# Reading the interface of a nanobody against a monooxygenase

The target is a monooxygenase from Mycobacteriaceae: MSEPIVFINVFELAADKVDAFLAGWRKRAEFMAAQPGFVSFRIHRAVVPGARFQLVNVATWESIEALTTATGDDRFQAMIRDAAAEFDAIAYPAVYEVALEV

The starting nanobody, numbered sequentially along its chain: QVQLVESGGGSAQPGGSLRLSCAVSGSILFISGMGWFRQAPGKQRELVARIKTGGGETNYADSVKGRFTISRDNGWNTVYLQSNSLKPEDSAVYYCNVKRLDLRTGEDYDYWGQGTQVTVSS

Predicted complex (target, then binder):
């Protein structure tokens, strides 16, 4: 039985673009929440003015296979291309497992 | 970064079979597809077979349909090309390819292996 995995995507973008980015992100998040193997997500906004990384998404998926299938879906990738054209945001995604929990 | 290493090439007789493997290492996130291309001397590199990561749809060159099968393991760590009923015109260097979406530009990047030679005797 595989453990759930944690997907973390850190976004670098201009602070004045954050609200518009979040409005568009809702549609991408709704798509992903409907995919097989999705568990949960929470996107976090930086609280410190001038932070380099303005947004961090933390998501849980049942498996890396489920995440790979979802991130490879043509519909999702089209949404990513539209967002890249609009926001000039840089994403730093990576996959983790829980190493310690209290 | 994605690194690709092909194996399983070699010599075959007409009607024979070879199984090509591509070991995929590095991040597989946002990969839209994986595939095999080939290039014979004096010819352009051509698509042989492709499999999409989203939904698993496969696509084949007309010249190999019914003879070649692309597949992968569950984790996308290895992509295979089962090459049956080989013909001399299948002789080429076979390259593994991974197509990945660049999140910054919204454009696809292609990653290529170094290639593996397939030679079918005439």
């Amino acid at each position: 039985m595989s453990e759930p995995i944690v997907f973390i995507n850190v976004f670098e973008l201009a602070a004045d673009k954050v609200d518009a980015f979040l409005a568009g992100w809702r549609k991408r998040a709704e798509f992903m929440a409907a995919q097989p193997g999705f568990v949960s997500f929470r996107i976090h906004r930086a609280v410190v003015p001038g932070a380099r990384f303005q947004l961090v998404n933390v998501a849980t998926w049942e498996s890396i296979e489920a995440l790979t299938t979802a991130t490879g879906d043509d519909r999702f990738q089209a949404m990513i291309r539209d967002a890249a054209a609009e926001f000039d945001a840089i994403a730093y995604p990576a996959v983790y497992e829980v190493a310690l929990e209290v | 970064q994605v690194q690709l290493v092909e194996s399983g090439g070699g010599s075959a007789q007409p009607g024979g079979s070879l199984r090509l493997s591509c070991a995929v290492s590095g991040s597989i996130l946002f990969i839209s597809g994986m595939g095999w291309f080939r290039q014979a001397p004096g010819k352009q590199r051509e698509l042989v077979a492709r499999i999409k990561t989203g939904g698993g749809e496969t696509n084949y060159a007309d010249s190999v349909k019914g003879r070649f099968t692309i597949s992968r393991d569950n984790g996308w760590n290895t992509v295979y090309l089962q090459s049956n009923s080989l013909k001399p015109e299948d002789s080429a260097v076979y390259y593994c390819n991974v197509k990945r979406l660049d999140l910054r530009t919204g454009e696809d990047y292609d990653y290529w292996g170094q290639g593996t030679q397939v030679t079918v005797s005439s």

All structures and binding effects here are computed, not measured.

## CDR1 and CDR2

Problem: The binder's L29, in CDR1, packs against target F7, L67, A94 and V95. Would L29I be predicted to bind better or worse than the starting design?

Solution: Neither; about the same. I29 gives up A94 but holds the rest, so this greasy patch seems to accept either isomer. The starting design remains the current lead.

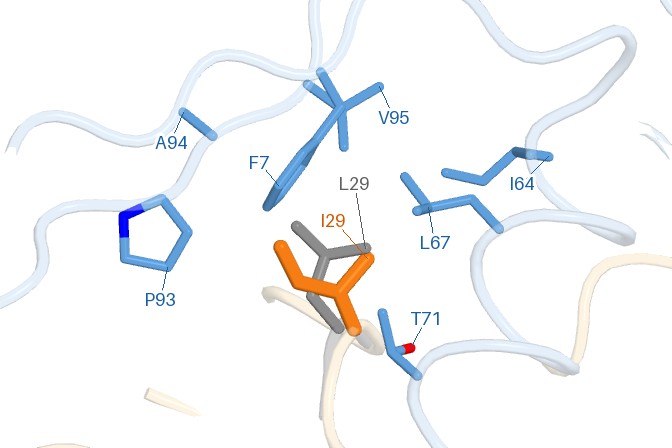
L29I near target F7, L67 and V95, with the old side chain gray, the new one orange and target residues blue. Dashes in these pictures mark polar contacts in a single prediction; only those that persist from model to model count as bonds in the text.

Problem: Does L29V, which shortens that same side chain, weaken predicted binding?

Solution: No, it looks unaffected, and the lead stays. V29 trades target A94 and V95 for T71, while binder I28 picks up target I64, perhaps compensating.

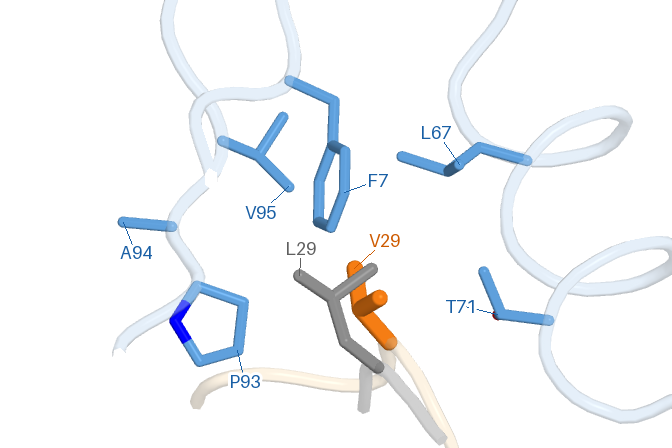
L29V near target F7, L67, T71 and V95.

Problem: Binder T53, in CDR2, only grazes target T68, T69 and G72. Is T53S expected to be a stronger or weaker binder?

Solution: Neither, so it is not kept. S53 hydrogen-bonds to the target's G72 backbone, and the backbone of binder I31 to target Q77. Such bonds may merely replace bonds to water.

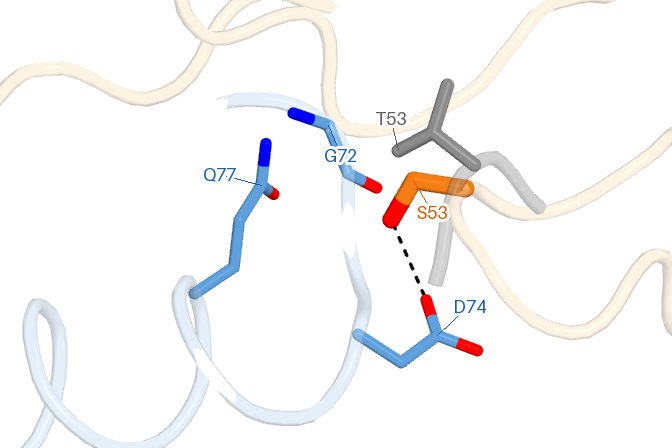
T53S near target G72, D74 and Q77, with the old binder overlaid on the new pose.

## CDR3 and the hydrophobic pair in CDR1

Problem: In CDR3, the backbone of G106 hydrogen-bonds to target R81, and D108 forms a salt bridge with it. How does G106S+D108E affect the modelled bound state?

Solution: It is about as stable, and the lead is unchanged. S106 merely brushes target R81 and A84, and E108 brushes Q77. The bonds to R81 vanish without evident cost, so they appear dispensable here.

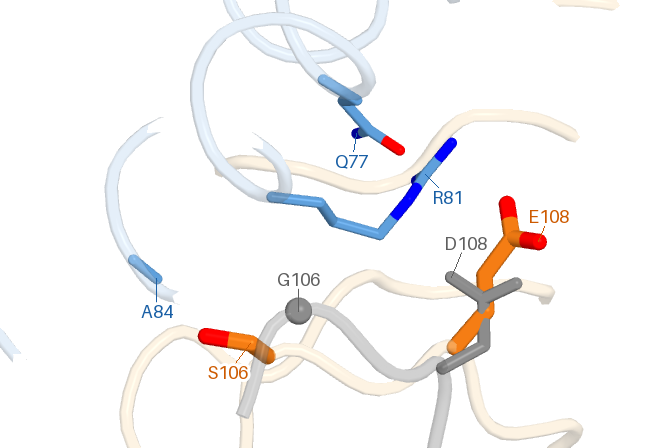
G106S+D108E near target Q77, R81 and A84.

Problem: Binder F30 rests against target F7, T71, F76 and P93, and its backbone hydrogen-bonds to T71 and Q77. G106 bonds to target R81. Would F30P+G106A be predicted to bind better or worse?

Solution: Worse. P30 retains only packing on T71, and binder L29 loses target F7. A106 keeps the R81 bond and adds packing. Proline, with neither an aromatic ring nor a backbone NH, is the likelier cause, though the substitutions came together.

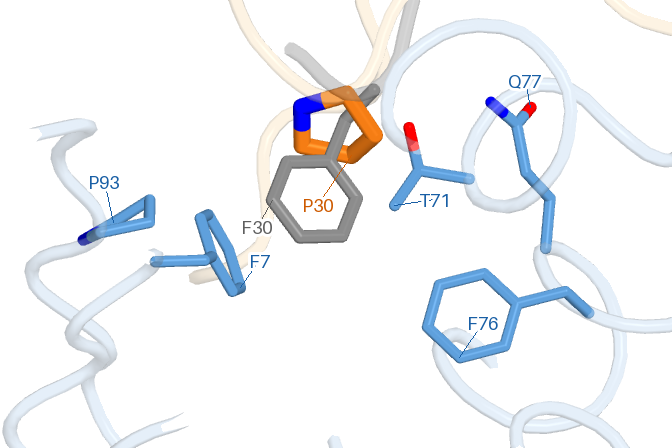
F30P near target F7, T71, F76, Q77 and P93.

Problem: Binder L29 sits on the patch around target F7, while G54 in CDR2 skims target T69, G72 and D73. Does L29V+G54L weaken predicted binding?

Solution: Yes. V29 holds F7 and L67, L54 packs on D73, and binder T53 settles against target T68 and G72. Since L29V alone is neutral, suspicion falls on L54, perhaps too bulky and greasy beside an aspartate.

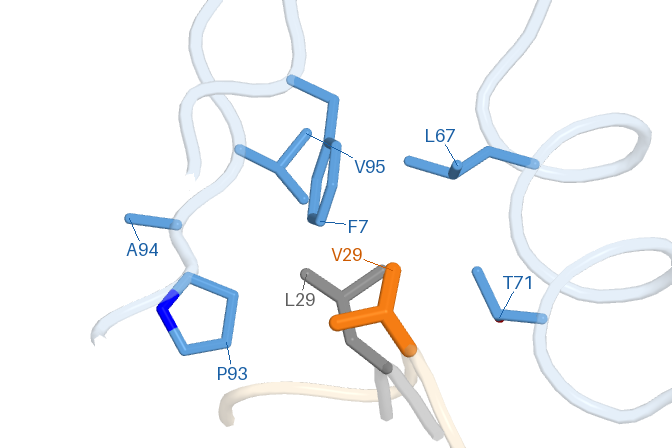
L29V near target F7, L67 and V95.

Problem: F30L puts an aliphatic side chain where the binder's ring meets target F7, T71, F76 and P93. Is the mutant expected to be stronger or weaker?

Solution: Weaker. L30 preserves the backbone bonds to T71 and Q77 but loses the packing, and binder L103 loses target A91. Hydrophobicity alone seems insufficient; the pocket probably needs a ring's reach and flat face.

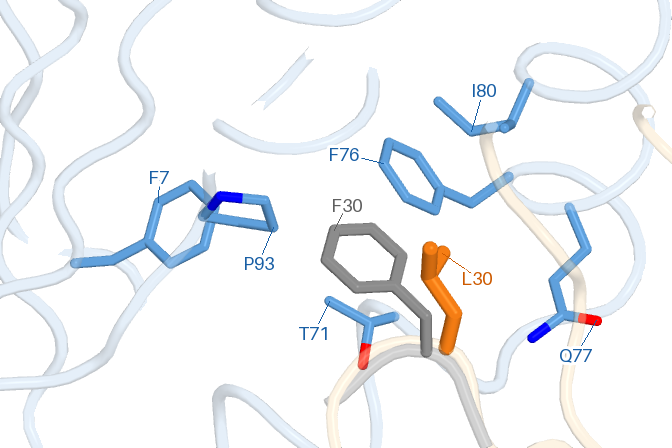
F30L near target F7, T71, F76 and P93.

Problem: G106R+D108F replaces the binder residues that bond to target R81. What happens to the modelled bound state?

Solution: It is destabilised, and the nanobody docks differently. R106 pairs with target E97, while F108 finds no lasting partner. Added bulk and a positive charge near R81 may disfavor the original pose.

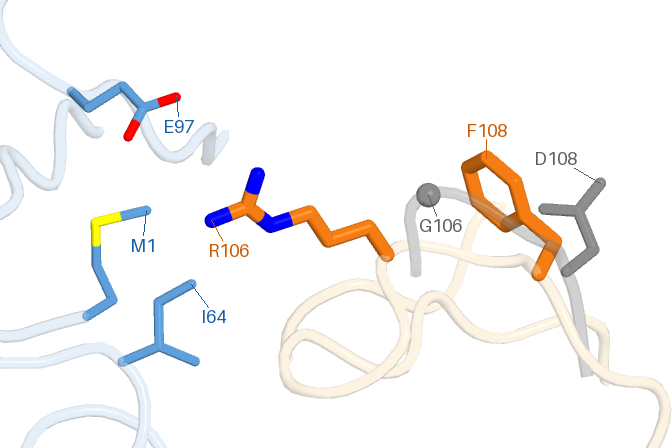
G106R+D108F with target M1, I64 and E97, the old binder overlaid on the new pose.

Problem: Binder L29 and F30 together cover the surface around target F7. Would L29Q+F30M be predicted to bind better or worse?

Solution: Far worse, with no reliable docking to inspect. A polar amide on a greasy patch and the missing ring could each contribute. The starting design is still the lead.

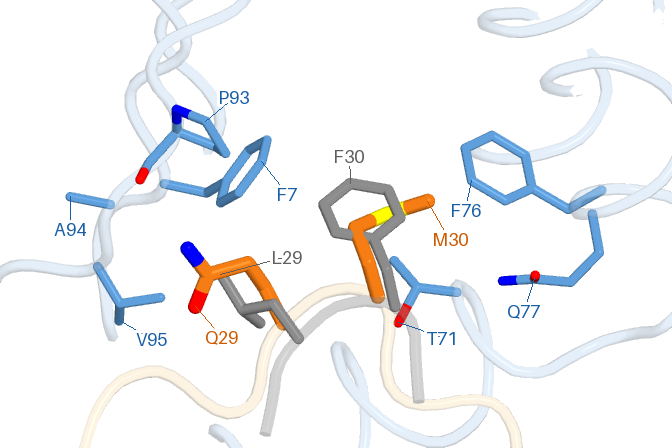
L29Q+F30M with target F7, T71, F76, P93 and V95.

## The loops along the target's helices

Problem: Binder F30 occupies the pocket by target F76, and L101 in CDR3 lies against target Q77, I80 and R81. Does F30Y+L101I weaken predicted binding?

Solution: No, it strengthens it, and this mutant becomes the current lead. Y30 and I101 keep their predecessors' contacts, and binder L103 gains target I80. Both preserve the side chain's character and may refine the fit, but neither can be credited alone.

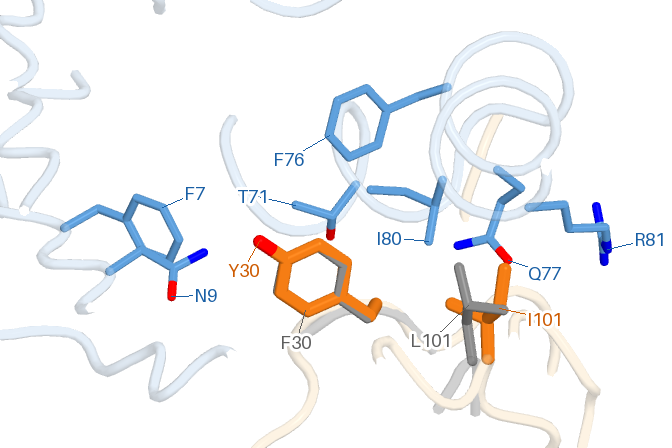
F30Y+L101I near target F7, F76, Q77, I80 and R81.

Problem: Binder G54 makes only glancing contact with target T69, G72 and D73. Is G54A expected to be stronger or weaker than the current lead?

Solution: Stronger, and it is carried forward. A54 packs on D73, and binder T53 on target T68 and G72. Binder Y30 trades target F7 for I80, and L103 loses target A91. L54 made similar CDR2 contacts, so these alone do not explain the gain; a methyl may fit where leucine is too large.

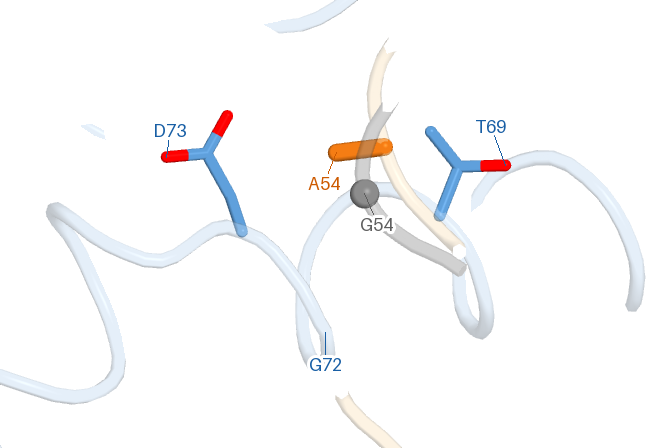
G54A near target T69, G72 and D73.

Problem: Binder I31 lightly touches target G72 and Q77, and T53 now packs on target T68 and G72. How does I31T+T53Y affect the modelled bound state?

Solution: It is destabilised, so the lead stays. T31 remains peripheral, while Y53 holds T68 but loses G72. A large ring may sit poorly against this helix, although I31T could also be responsible.

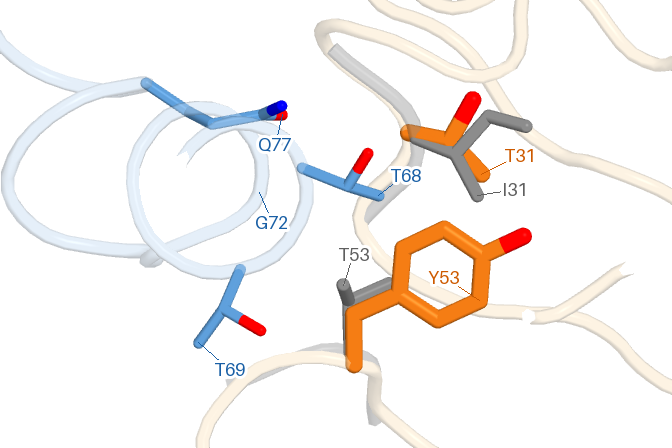
I31T+T53Y near target T68, T69, G72 and Q77.

Problem: In CDR1, I28 packs on target T68, and G33 has no persistent target contact. Would I28T+G33S be predicted to bind better or worse?

Solution: Better, making it the new lead. T28 keeps the packing and adds a hydrogen bond to T68, though binder T53 loosens from target T68 and G72. Pairing two threonines plausibly helps, but S33, still out of contact, might contribute through loop shape.

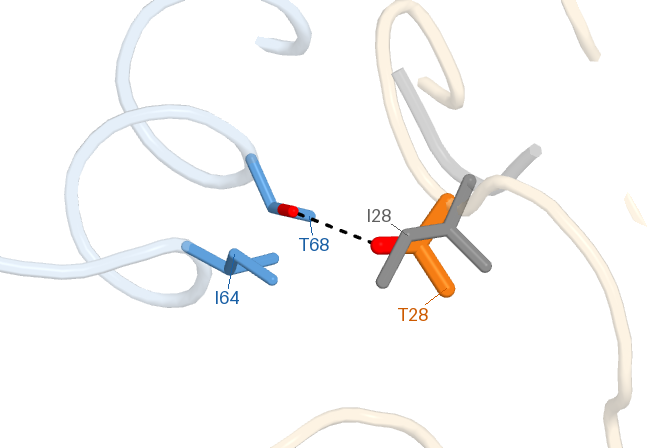
I28T near target I64 and T68.

Problem: Binder L29 now packs on target F7, L67 and V95, while S32 grazes target G72, D74 and Q77. Does L29G+S32A weaken predicted binding?

Solution: Yes, greatly, and no dependable pose emerges. Glycine would leave the hydrophobic patch uncovered and loosen the loop, the likelier explanation, though S32A is not tested separately.

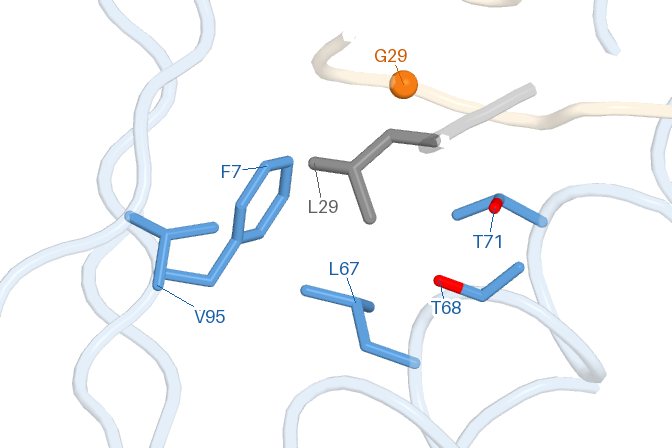
L29G overlaid on the earlier design's pose, near target F7, L67 and V95.

## The CDR3 tip and the charged contacts

Problem: In CDR3, R104 skims target A84 and I90, and T105 skims A84. Is R104Y+T105S expected to be stronger or weaker?

Solution: Neither, and it is not adopted. Y104 hydrogen-bonds to target D88 and packs on D88, A89 and I90, while S105 stays marginal. The extra contacts bring no evident gain, perhaps because this edge is exposed to solvent.

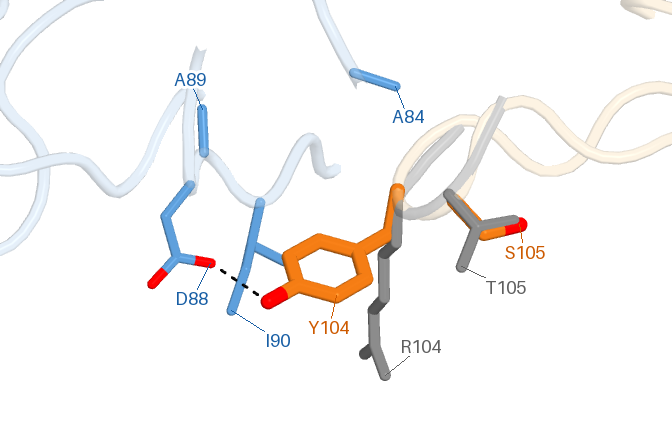
R104Y+T105S near target A84, D88, A89 and I90.

Problem: Binder L29 covers target F7, L67 and V95, and D108 pairs with target R81. What does L29M+D108Q do to the modelled bound state?

Solution: It is strongly destabilised, leaving no trustworthy pose. Flexible methionine may fit less well than a branched residue, and glutamine removes a charge. The earlier mutant containing D108E lost the salt bridge harmlessly, so that loss alone is an unconvincing explanation.

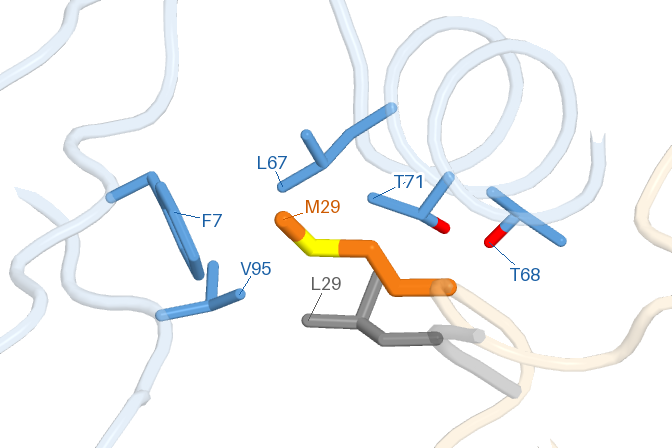
L29M overlaid on the earlier design's pose, near target F7, L67 and V95.

Problem: Binder I101 packs on target Q77, I80 and R81, beside the D108 salt bridge. Would I101M+D108S be predicted to bind better or worse?

Solution: Far worse, with no convincing placement on the target. Losing both a branched side chain and a negative charge may undermine CDR3's hold on this helix; their shares cannot be separated.

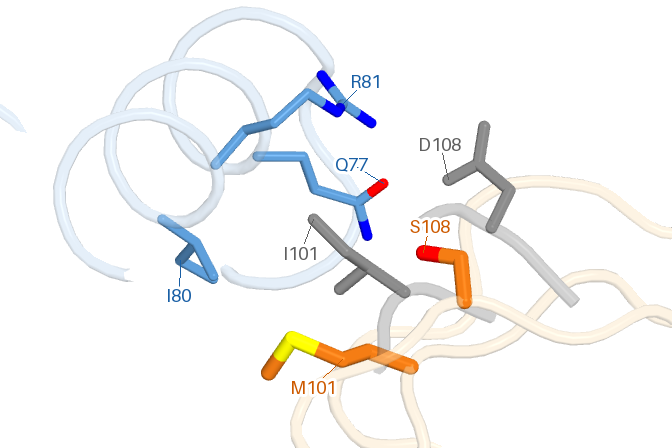
I101M+D108S overlaid on the earlier design's pose, near target Q77, I80 and R81.

Problem: In CDR2, K52 forms a salt bridge with target D74, and T53 brushes target T69 and G72. Does K52E+T53N weaken predicted binding?

Solution: Yes, severely, and the docking becomes uncertain. Glutamate facing D74 would turn attraction into repulsion, a likely cause, although N53 may contribute.

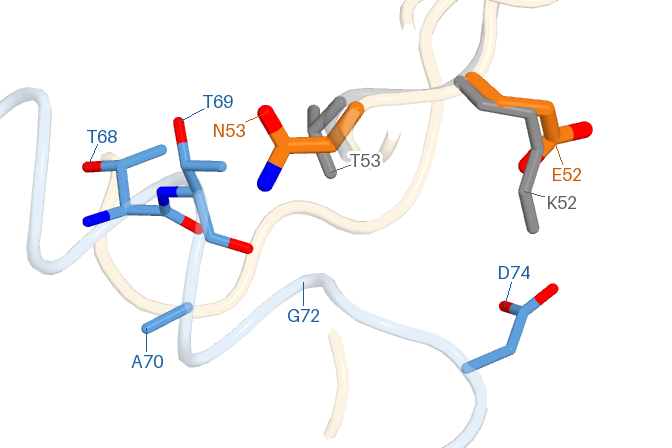
K52E+T53N overlaid on the earlier design's pose, near target T69, G72 and D74.

Problem: Binder L29 lies on the target's F7 patch, and I101 against target Q77, I80 and R81. Is L29I+I101P expected to be stronger or weaker?

Solution: Much weaker. I29 keeps its patch and adds target P93, and binder Y30 hydrogen-bonds to target N9. However, P101 loses R81, and binder T28 stops packing on target T68. L29I was neutral in the starting design, which points to proline distorting CDR3.

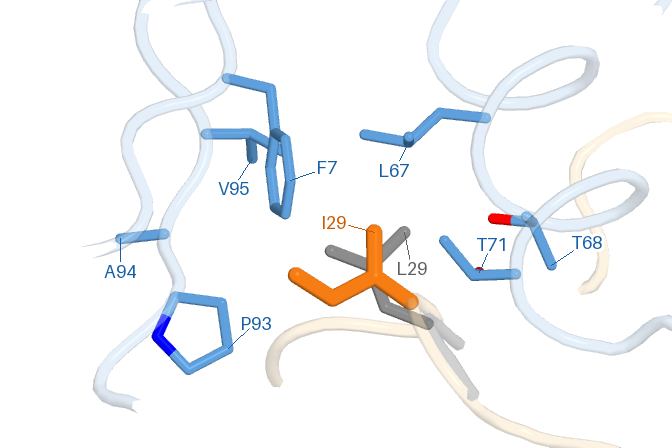
L29I near target F7, L67, P93 and V95.

## The whole interface

The best design carries I28T+F30Y+G33S+G54A+L101I and is predicted to bind far better than the start, with a confidently modelled interface: QVQLVESGGGSAQPGGSLRLSCAVSGSTLYISSMGWFRQAPGKQRELVARIKTAGGETNYADSVKGRFTISRDNGWNTVYLQSNSLKPEDSAVYYCNVKRIDLRTGEDYDYWGQGTQVTVSS

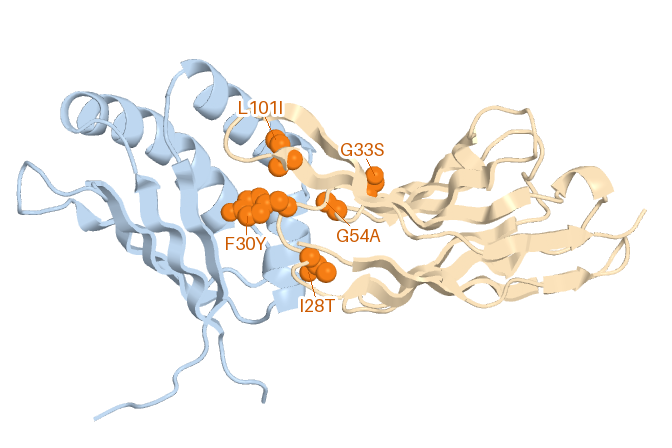
The final complex, with the target pale blue, the binder pale orange and side chains that differ from the start as orange spheres.

The predictions favor a hydrophobic core in CDR1: leucine, isoleucine or valine at binder position 29 against target F7 and L67, and an aromatic ring at 30 against target T71, F76 and P93, with backbone bonds to T71 and Q77. In CDR3, they favor a branched aliphatic residue at 101 along target Q77, I80 and R81, supported by binder L103.

Around that core, the favored binder has threonine at 28 for target T68, lysine at 52 for D74, and alanine at 54 for D73. An acidic residue at 108 near target R81 is the safer choice, even if its salt bridge is not always needed.

The modelled losses, many from paired substitutions, argue against removing the ring at binder position 30, proline at 30 or 101, glycine, glutamine or methionine at 29, bulk at 53 or 54, and like charges facing target D74 or R81.